The chemical problem here is a surface that mixes acidic side chains with aromatic and aliphatic ones. Burying a carboxylate costs energy unless it finds a polar partner, while hydrophobic groups need a close fit. The target is a YopX protein domain-containing protein from Flavobacterium, possibly just one domain of it, and the binder is a nanobody.

Target: MKYKDELVFIDNETGEKLIFNFNTWIEVIKGIIVKYTNKDSLEAEDLIMKRNFLMPETYNQVIFYSHDTEYHWAMLLVYGDNYWLNGINSDEPIDYLEWDQEYRKVNSLKEESFEFV

Starting nanobody: QVQLVESGGGLVQAGGSLRLSCAASERLSRLKAMGWFRQAPGKEREFVAAIDWTGAYKDYADSVKGRFTISRDNNKNTISLQMNSLKPEDTAVYYCAATRWWGGGSDPENYKHWGQGTQVTVSS

The predicted pose of the binder on its target:
């Protein structure tokens, strides 16, 4: 696995620092696919690999990844663009926050995928 | 369930300033976009300003550009609207709104969570 946590990016105009936990982000997306869709772990890994999330090199590239929740990214990967218009609910499941917190803890992942310092 | 609470409304003379704040019951990292809408008596609700949770993307209605500034404070889970050079036409109830993904900002149908509103009245 080539994804890493604790990647640091700085907005050159403002000096604002953003930490991107890329491995955590990917693993949470994968976990959502397995938990909330009919895909298994191998299928989830294949969807993520086919999407080919590039290692971000700039602050703005990290911001792009941050504009959708992990849940929304997962649903986009499985069901495609505009999935909410085709009968797949875009609202996070009622148990999502509890599941997310436990999943990160059990798998030794970061509490946040994106952190401002 | 996300709760949004506006504050900072009131009565001000034309040319004056007000600062609105909106406190969210969740971290802003979970509310990917937030914004302000307003509704004057007898008019439809209109877009005022929006900001993504990072502050990198901001959008404003043409009628307020240069006068209003939207900002965020992730530590306090708040967004704010600094309103300068106020005009009687800015008189309205101002609503805070939030959604879980950035949809360009201006369409109220993209926002699933709304505050109760705060009155801003600008006198001549």

Numbering is sequential along each chain. Nobody has measured binding here: all structures and outcomes come from a model that predicts structure. Every mutation is in the nanobody, and each mutant is compared with the working design, the best so far. Initially that is the starting sequence, which the model cannot place reliably on the target.

## W102->Y and K112->R

W102->Y with K112->R ranks worse. Both are conservative CDR3 changes, giving a smaller aromatic ring and a broader cationic group. Neither this mutant nor the start has a dependable placement, so contacts cannot explain the drop.

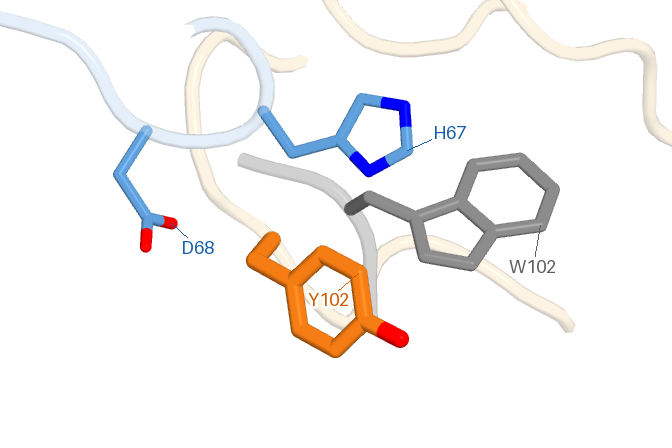
W102->Y near target H67 and D68, with the old side chain gray, the new one orange and target residues blue. Only one of the repeated predictions is pictured each time, with dashes for its possible hydrogen bonds; the text goes by what most predictions agree on, which may be fewer bonds.

## K32->R and R100->S

K32->R in CDR1 and R100->S in CDR3 are predicted to be tolerated, ranking about level with the start. Contacts do emerge: the binder's R32 hydrogen-bonds to the backbone of target S66 and lies against H67, D68 and T69, which the binder's short S100 only grazes. With no gain in rank, the working design stays the same.

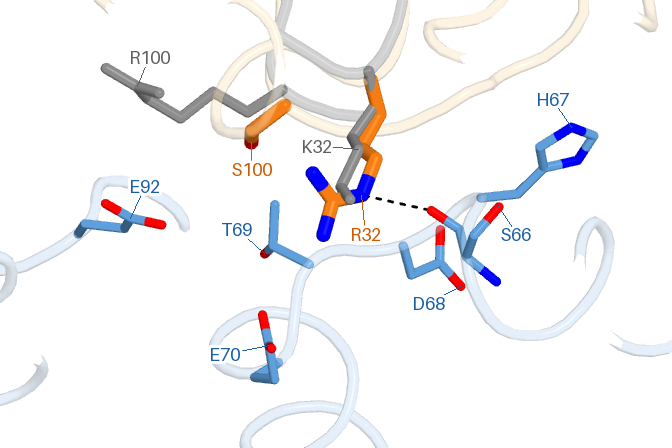
K32->R and R100->S with target S66, H67, D68, T69, E70 and E92.

## K32->N and Y57->F

Combining K32->N with Y57->F ranks lower. CDR1 loses a long, positive side chain and CDR2 loses a hydroxyl. The placement remains uncertain, leaving no way to trace the result to either loss.

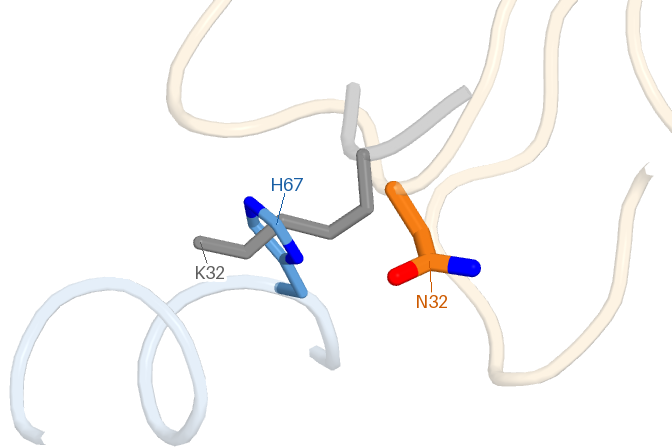
K32->N near target H67, with the old binder laid onto the new pose.

## R30->Y and K112->R

The pair R30->Y and K112->R is predicted to be damaging. Tyrosine removes a positive charge from CDR1, while arginine keeps one in CDR3. Losing charge could matter against an acidic target, but there are no trustworthy contacts to support that reading.

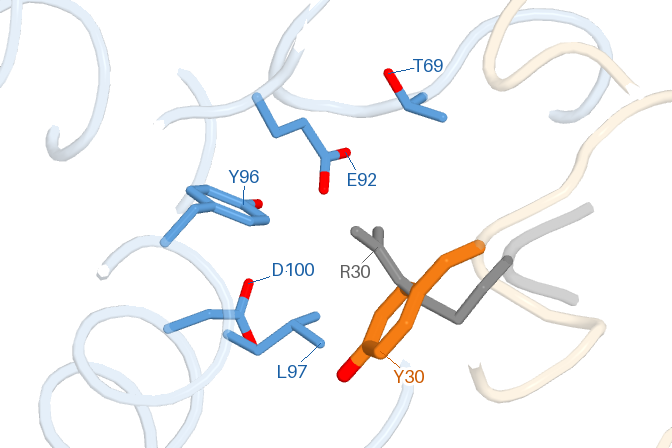
R30->Y with target T69, E92, Y96, L97 and D100.

## R27->Y and R100->K

R27->Y together with R100->K ranks worse. Two arginines go, one for a neutral ring in CDR1 and one for a lysine in CDR3, which has the same charge but fewer hydrogen-bond donors. The model again settles on no binding mode.

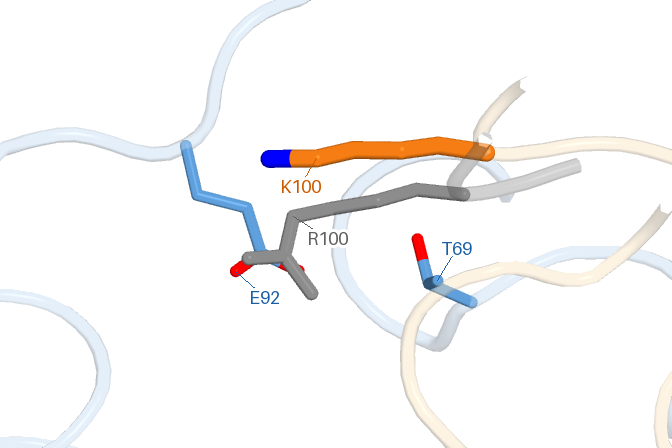
R100->K beside target T69 and E92.

## S29->L and R30->K

With S29->L and R30->K, the mutant ranks lower. CDR1 becomes more hydrophobic while keeping its charge. No credible interface results, so the cause is unclear.

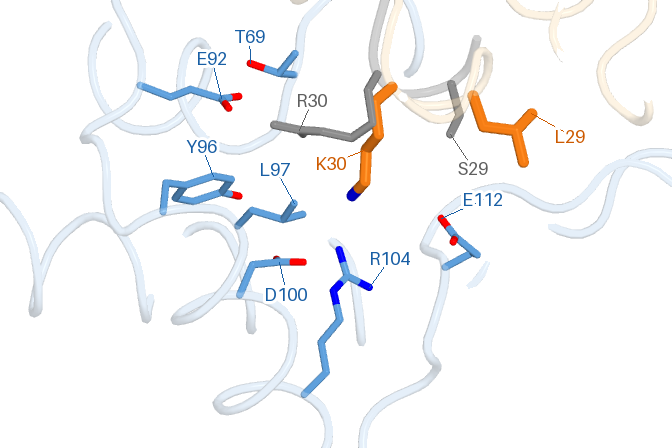
S29->L and R30->K with target T69, E92, Y96, L97, D100, R104 and E112.

## R30->P and Y57->G

R30->P plus Y57->G is predicted to be damaging. Proline restricts the CDR1 backbone, glycine loosens CDR2, and two large side chains disappear. The complex is too uncertain to tell which matters.

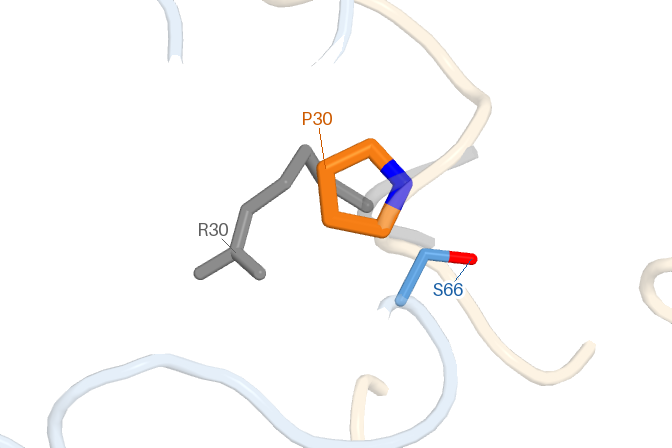
R30->P near target S66, with the old binder laid onto the new pose.

## D52->L and W53->Y

Changing CDR2 by D52->L and W53->Y ranks worse. A carboxylate becomes a hydrocarbon and its aromatic neighbour shrinks, with no reliable contacts on either side of the comparison. The starting sequence is still the working design.

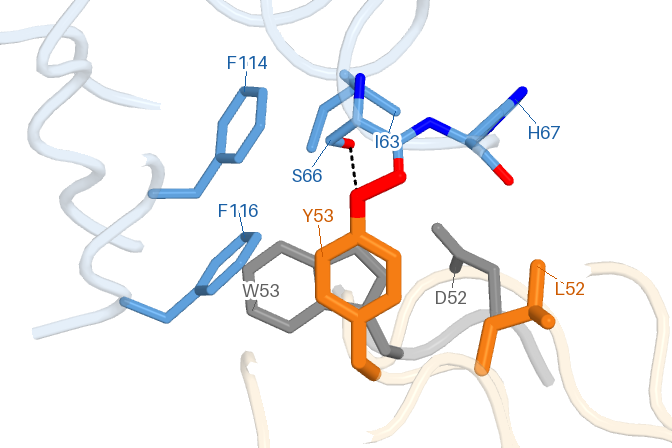
D52->L and W53->Y with target I63, S66, H67, F114 and F116.

## A56->D and K112->R

A56->D with K112->R is predicted to be advantageous, and both mutations enter the working design. The nanobody now has a defined placement. In CDR2, D56 hydrogen-bonds to target Y59, which alanine's methyl group could not do, although it also sits near the like charge of target D11. In CDR3, R112 rests against target W84, and a flat guanidinium group generally suits an aromatic ring.

K112->R also appears in two earlier mutants that rank worse, so it is no automatic gain. That makes D56 a tempting explanation, but those mutants carry other changes, and neither mutation is tested alone.

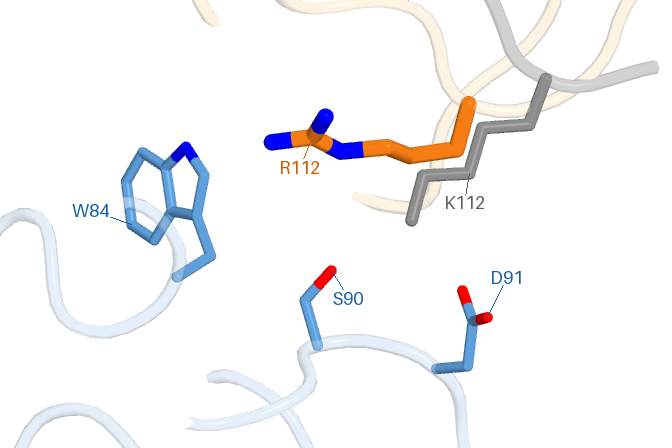
K112->R with target W84, S90 and D91.

## W53->K and T54->I

W53->K and T54->I rank far worse than the new working design. Before the change, the binder's W53 hydrogen-bonds to target S66, including its backbone, and lies against F114 and F116, while the binder's T54 touches target I63 and F116. The mutant loses its defined placement. Lysine is probably a poor substitute for an indole among phenylalanines, and isoleucine may crowd the space next door.

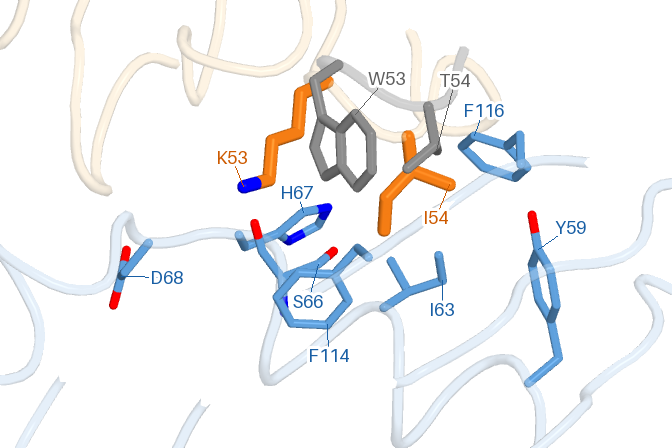
W53->K and T54->I laid onto the earlier design's pose, with target Y59, I63, S66, H67, D68, F114 and F116.

## R30->S and D56->Y

The combination of R30->S and D56->Y is predicted to be severely damaging. The binder's R30 forms a salt bridge with target E92 and contacts L97, and serine has neither the charge nor the reach for that. Tyrosine at 56 removes the like-charge pairing with target D11, but also replaces the carboxylate that bonds to Y59. The placement becomes unreliable, suggesting that any relief of repulsion is outweighed.

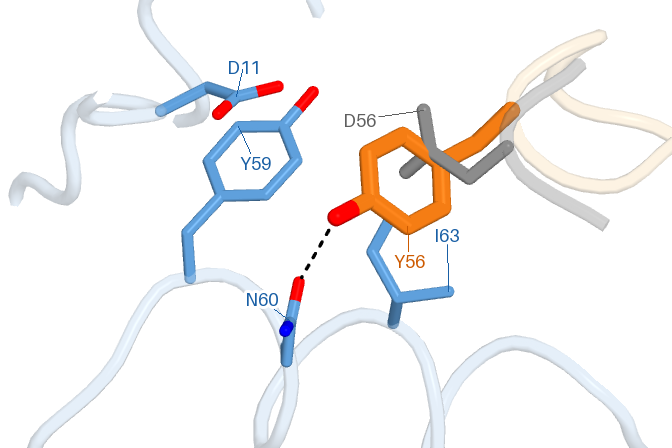
D56->Y with target D11, Y59, N60 and I63.

## D52->N and W101->V

D52->N paired with W101->V ranks much lower. In the working design, D52 touches and hydrogen-bonds to target H67, and W101 spreads across target D68, H72, W84 and S90. Valine cannot cover that area, and asparagine, though similar in shape to aspartate, is a weaker acceptor. Either could explain why the model no longer places the binder with confidence.

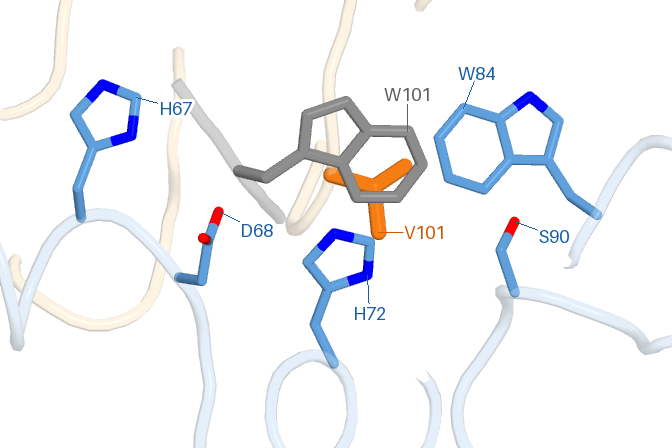
W101->V with target H67, D68, H72, W84 and S90.

## T54->L and Y57->L

Two leucines in CDR2, T54->L and Y57->L, rank far worse. The original T54 sits against target I63 and F116, and Y57 against target I63 and H67. No dependable interface survives. Shape may matter more here than hydrophobicity, since leucine is bulkier than threonine and lacks tyrosine's flat face.

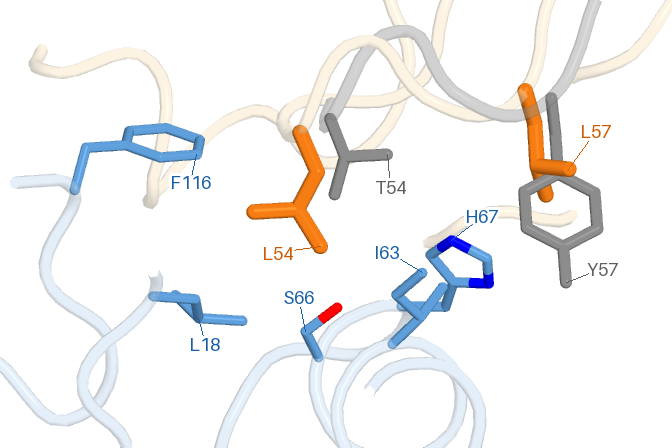
T54->L and Y57->L with target L18, I63, S66, H67 and F116.

## T54->I and R112->K

T54->I alongside R112->K is predicted to be strongly damaging. The binder's contacts from 54 to target I63 and F116, and from 112 to target W84, give way to an uncertain complex. This is another large drop with isoleucine at 54, now with W53 intact, but the return to lysine could also be responsible.

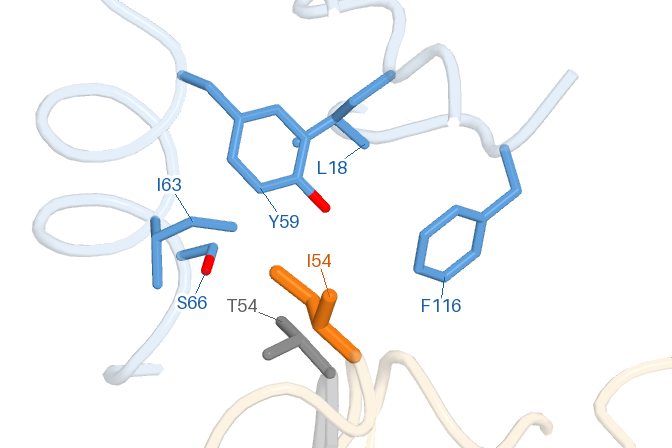
T54->I with target L18, Y59, I63, S66 and F116.

## T54->V and Y57->I

The mutant carrying T54->V and Y57->I ranks lower, though by less than the double leucine. Valine is close to threonine in size but puts a methyl in place of the hydroxyl near target I63 and F116. Isoleucine removes the ring that meets target H67. The smaller drop would fit less crowding at 54, but the mutant has no reliable placement to check this against.

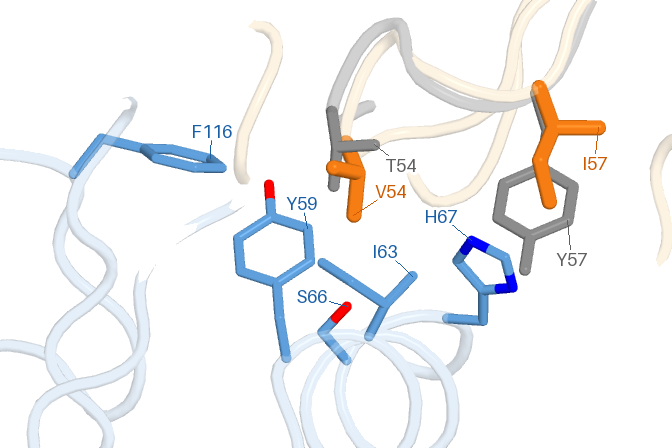
T54->V and Y57->I laid onto the earlier design's pose, with target Y59, I63, S66, H67 and F116.

## D52->N and R112->H

Making D52->N and R112->H ranks far worse. The mutations alter the binder's hydrogen-bond partner for target H67 and its contact with target W84, where histidine is shorter than arginine and mostly uncharged. The model loses confidence in the interface. Both mutants containing N52 fall sharply, which hints that the carboxylate matters, though each has a second mutation.

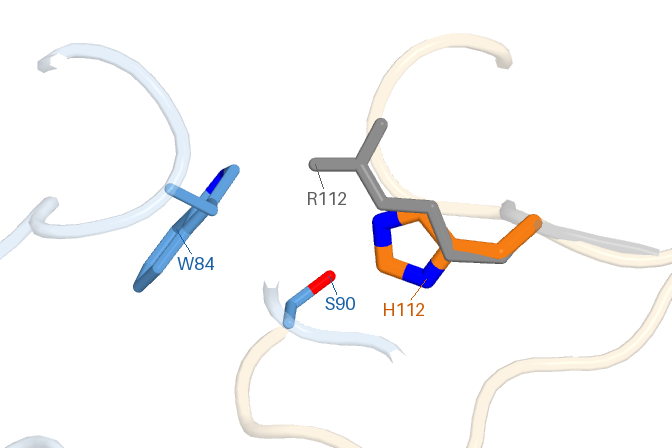
R112->H laid onto the earlier design's pose, with target W84 and S90.

## R100->K and W101->R

R100->K with W101->R in CDR3 ranks much lower. The binder's R100 lies along target T69 and E92, with a backbone-to-backbone hydrogen bond to the first and a salt bridge to the second. Lysine could in principle keep both bonds. Arginine at 101, however, replaces the broad indole against target D68, H72, W84 and S90. The placement becomes doubtful, so added positive charge apparently does not make up for these changes.

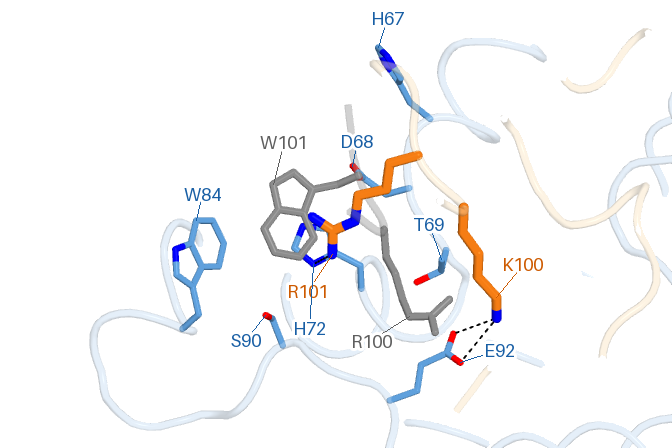
R100->K and W101->R with target H67, D68, T69, H72, W84, S90 and E92.

## T54->A and T99->G

T54->A and T99->G rank far higher, and both are carried forward. The binder's A54 keeps the contact with target F116 and gives up the one with I63. Its position 99, in CDR3, has no consistent target contact before or after. Elsewhere, the binder's D56 now nestles against target Y59, while W53 loses its hydrogen bond to the backbone of target S66.

These small shifts do not obviously explain so large a gain. Alanine may let CDR2 seat more comfortably, consistent with the lower ranks of the valine, leucine and isoleucine mutants. Glycine may instead help CDR3 adopt a suitable shape. The two effects cannot be separated.

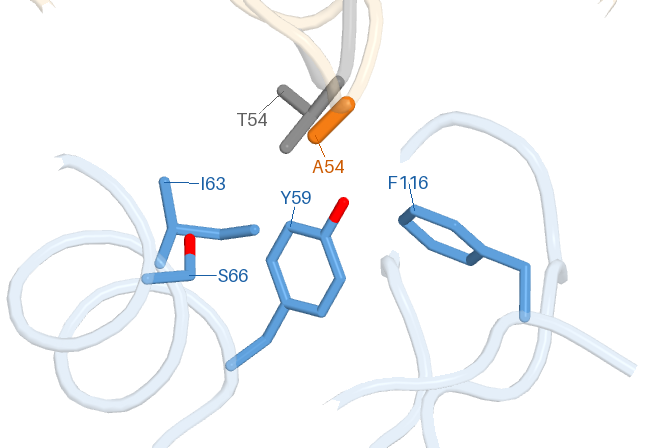
T54->A with target Y59, I63, S66 and F116.

## What this target wants

The best design overall carries T54->A, A56->D, T99->G and K112->R. It ranks far better than the start, and its interface is predicted with confidence.

Final nanobody: QVQLVESGGGLVQAGGSLRLSCAASERLSRLKAMGWFRQAPGKEREFVAAIDWAGDYKDYADSVKGRFTISRDNNKNTISLQMNSLKPEDTAVYYCAAGRWWGGGSDPENYRHWGQGTQVTVSS

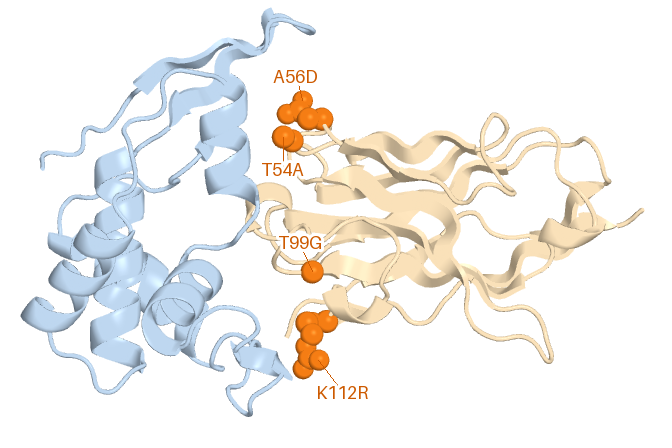
The whole final complex, with the target pale blue, the binder pale orange and side chains that differ from the start as orange spheres.

The predictions favor a binder that surrounds the target's S66 to T69 stretch. Target H67 takes a hydrogen bond from the binder's D52 and a backbone-to-backbone bond from W102, and has the Y57 ring against it. The binder's K32 bonds to the backbone of target S66, and arginine appears tolerated there, at least alongside S100.

They also favor large aromatics at binder positions 53, against target S66, F114 and F116, and 101, against target D68, H72, W84 and S90. Long cationic side chains meet the surrounding acids: the binder's R30 and R100 pair with target E92, its R27 with target E112, and its R112, in the final model, with target D91. Aspartate at binder 56 supplies a hydrogen bond to target Y59 despite nearby D11, and small residues at binder 54 and 99 are favored as a pair.

The changes to avoid are larger hydrophobic residues at 54, replacing the rings at 53, 57 or 101 with nonaromatic side chains, neutralizing D52, and giving up the arginines at 30 or 112. Every mutant carries two mutations, so these are inferences about predicted binding, firmest where the same pattern recurs with different partners.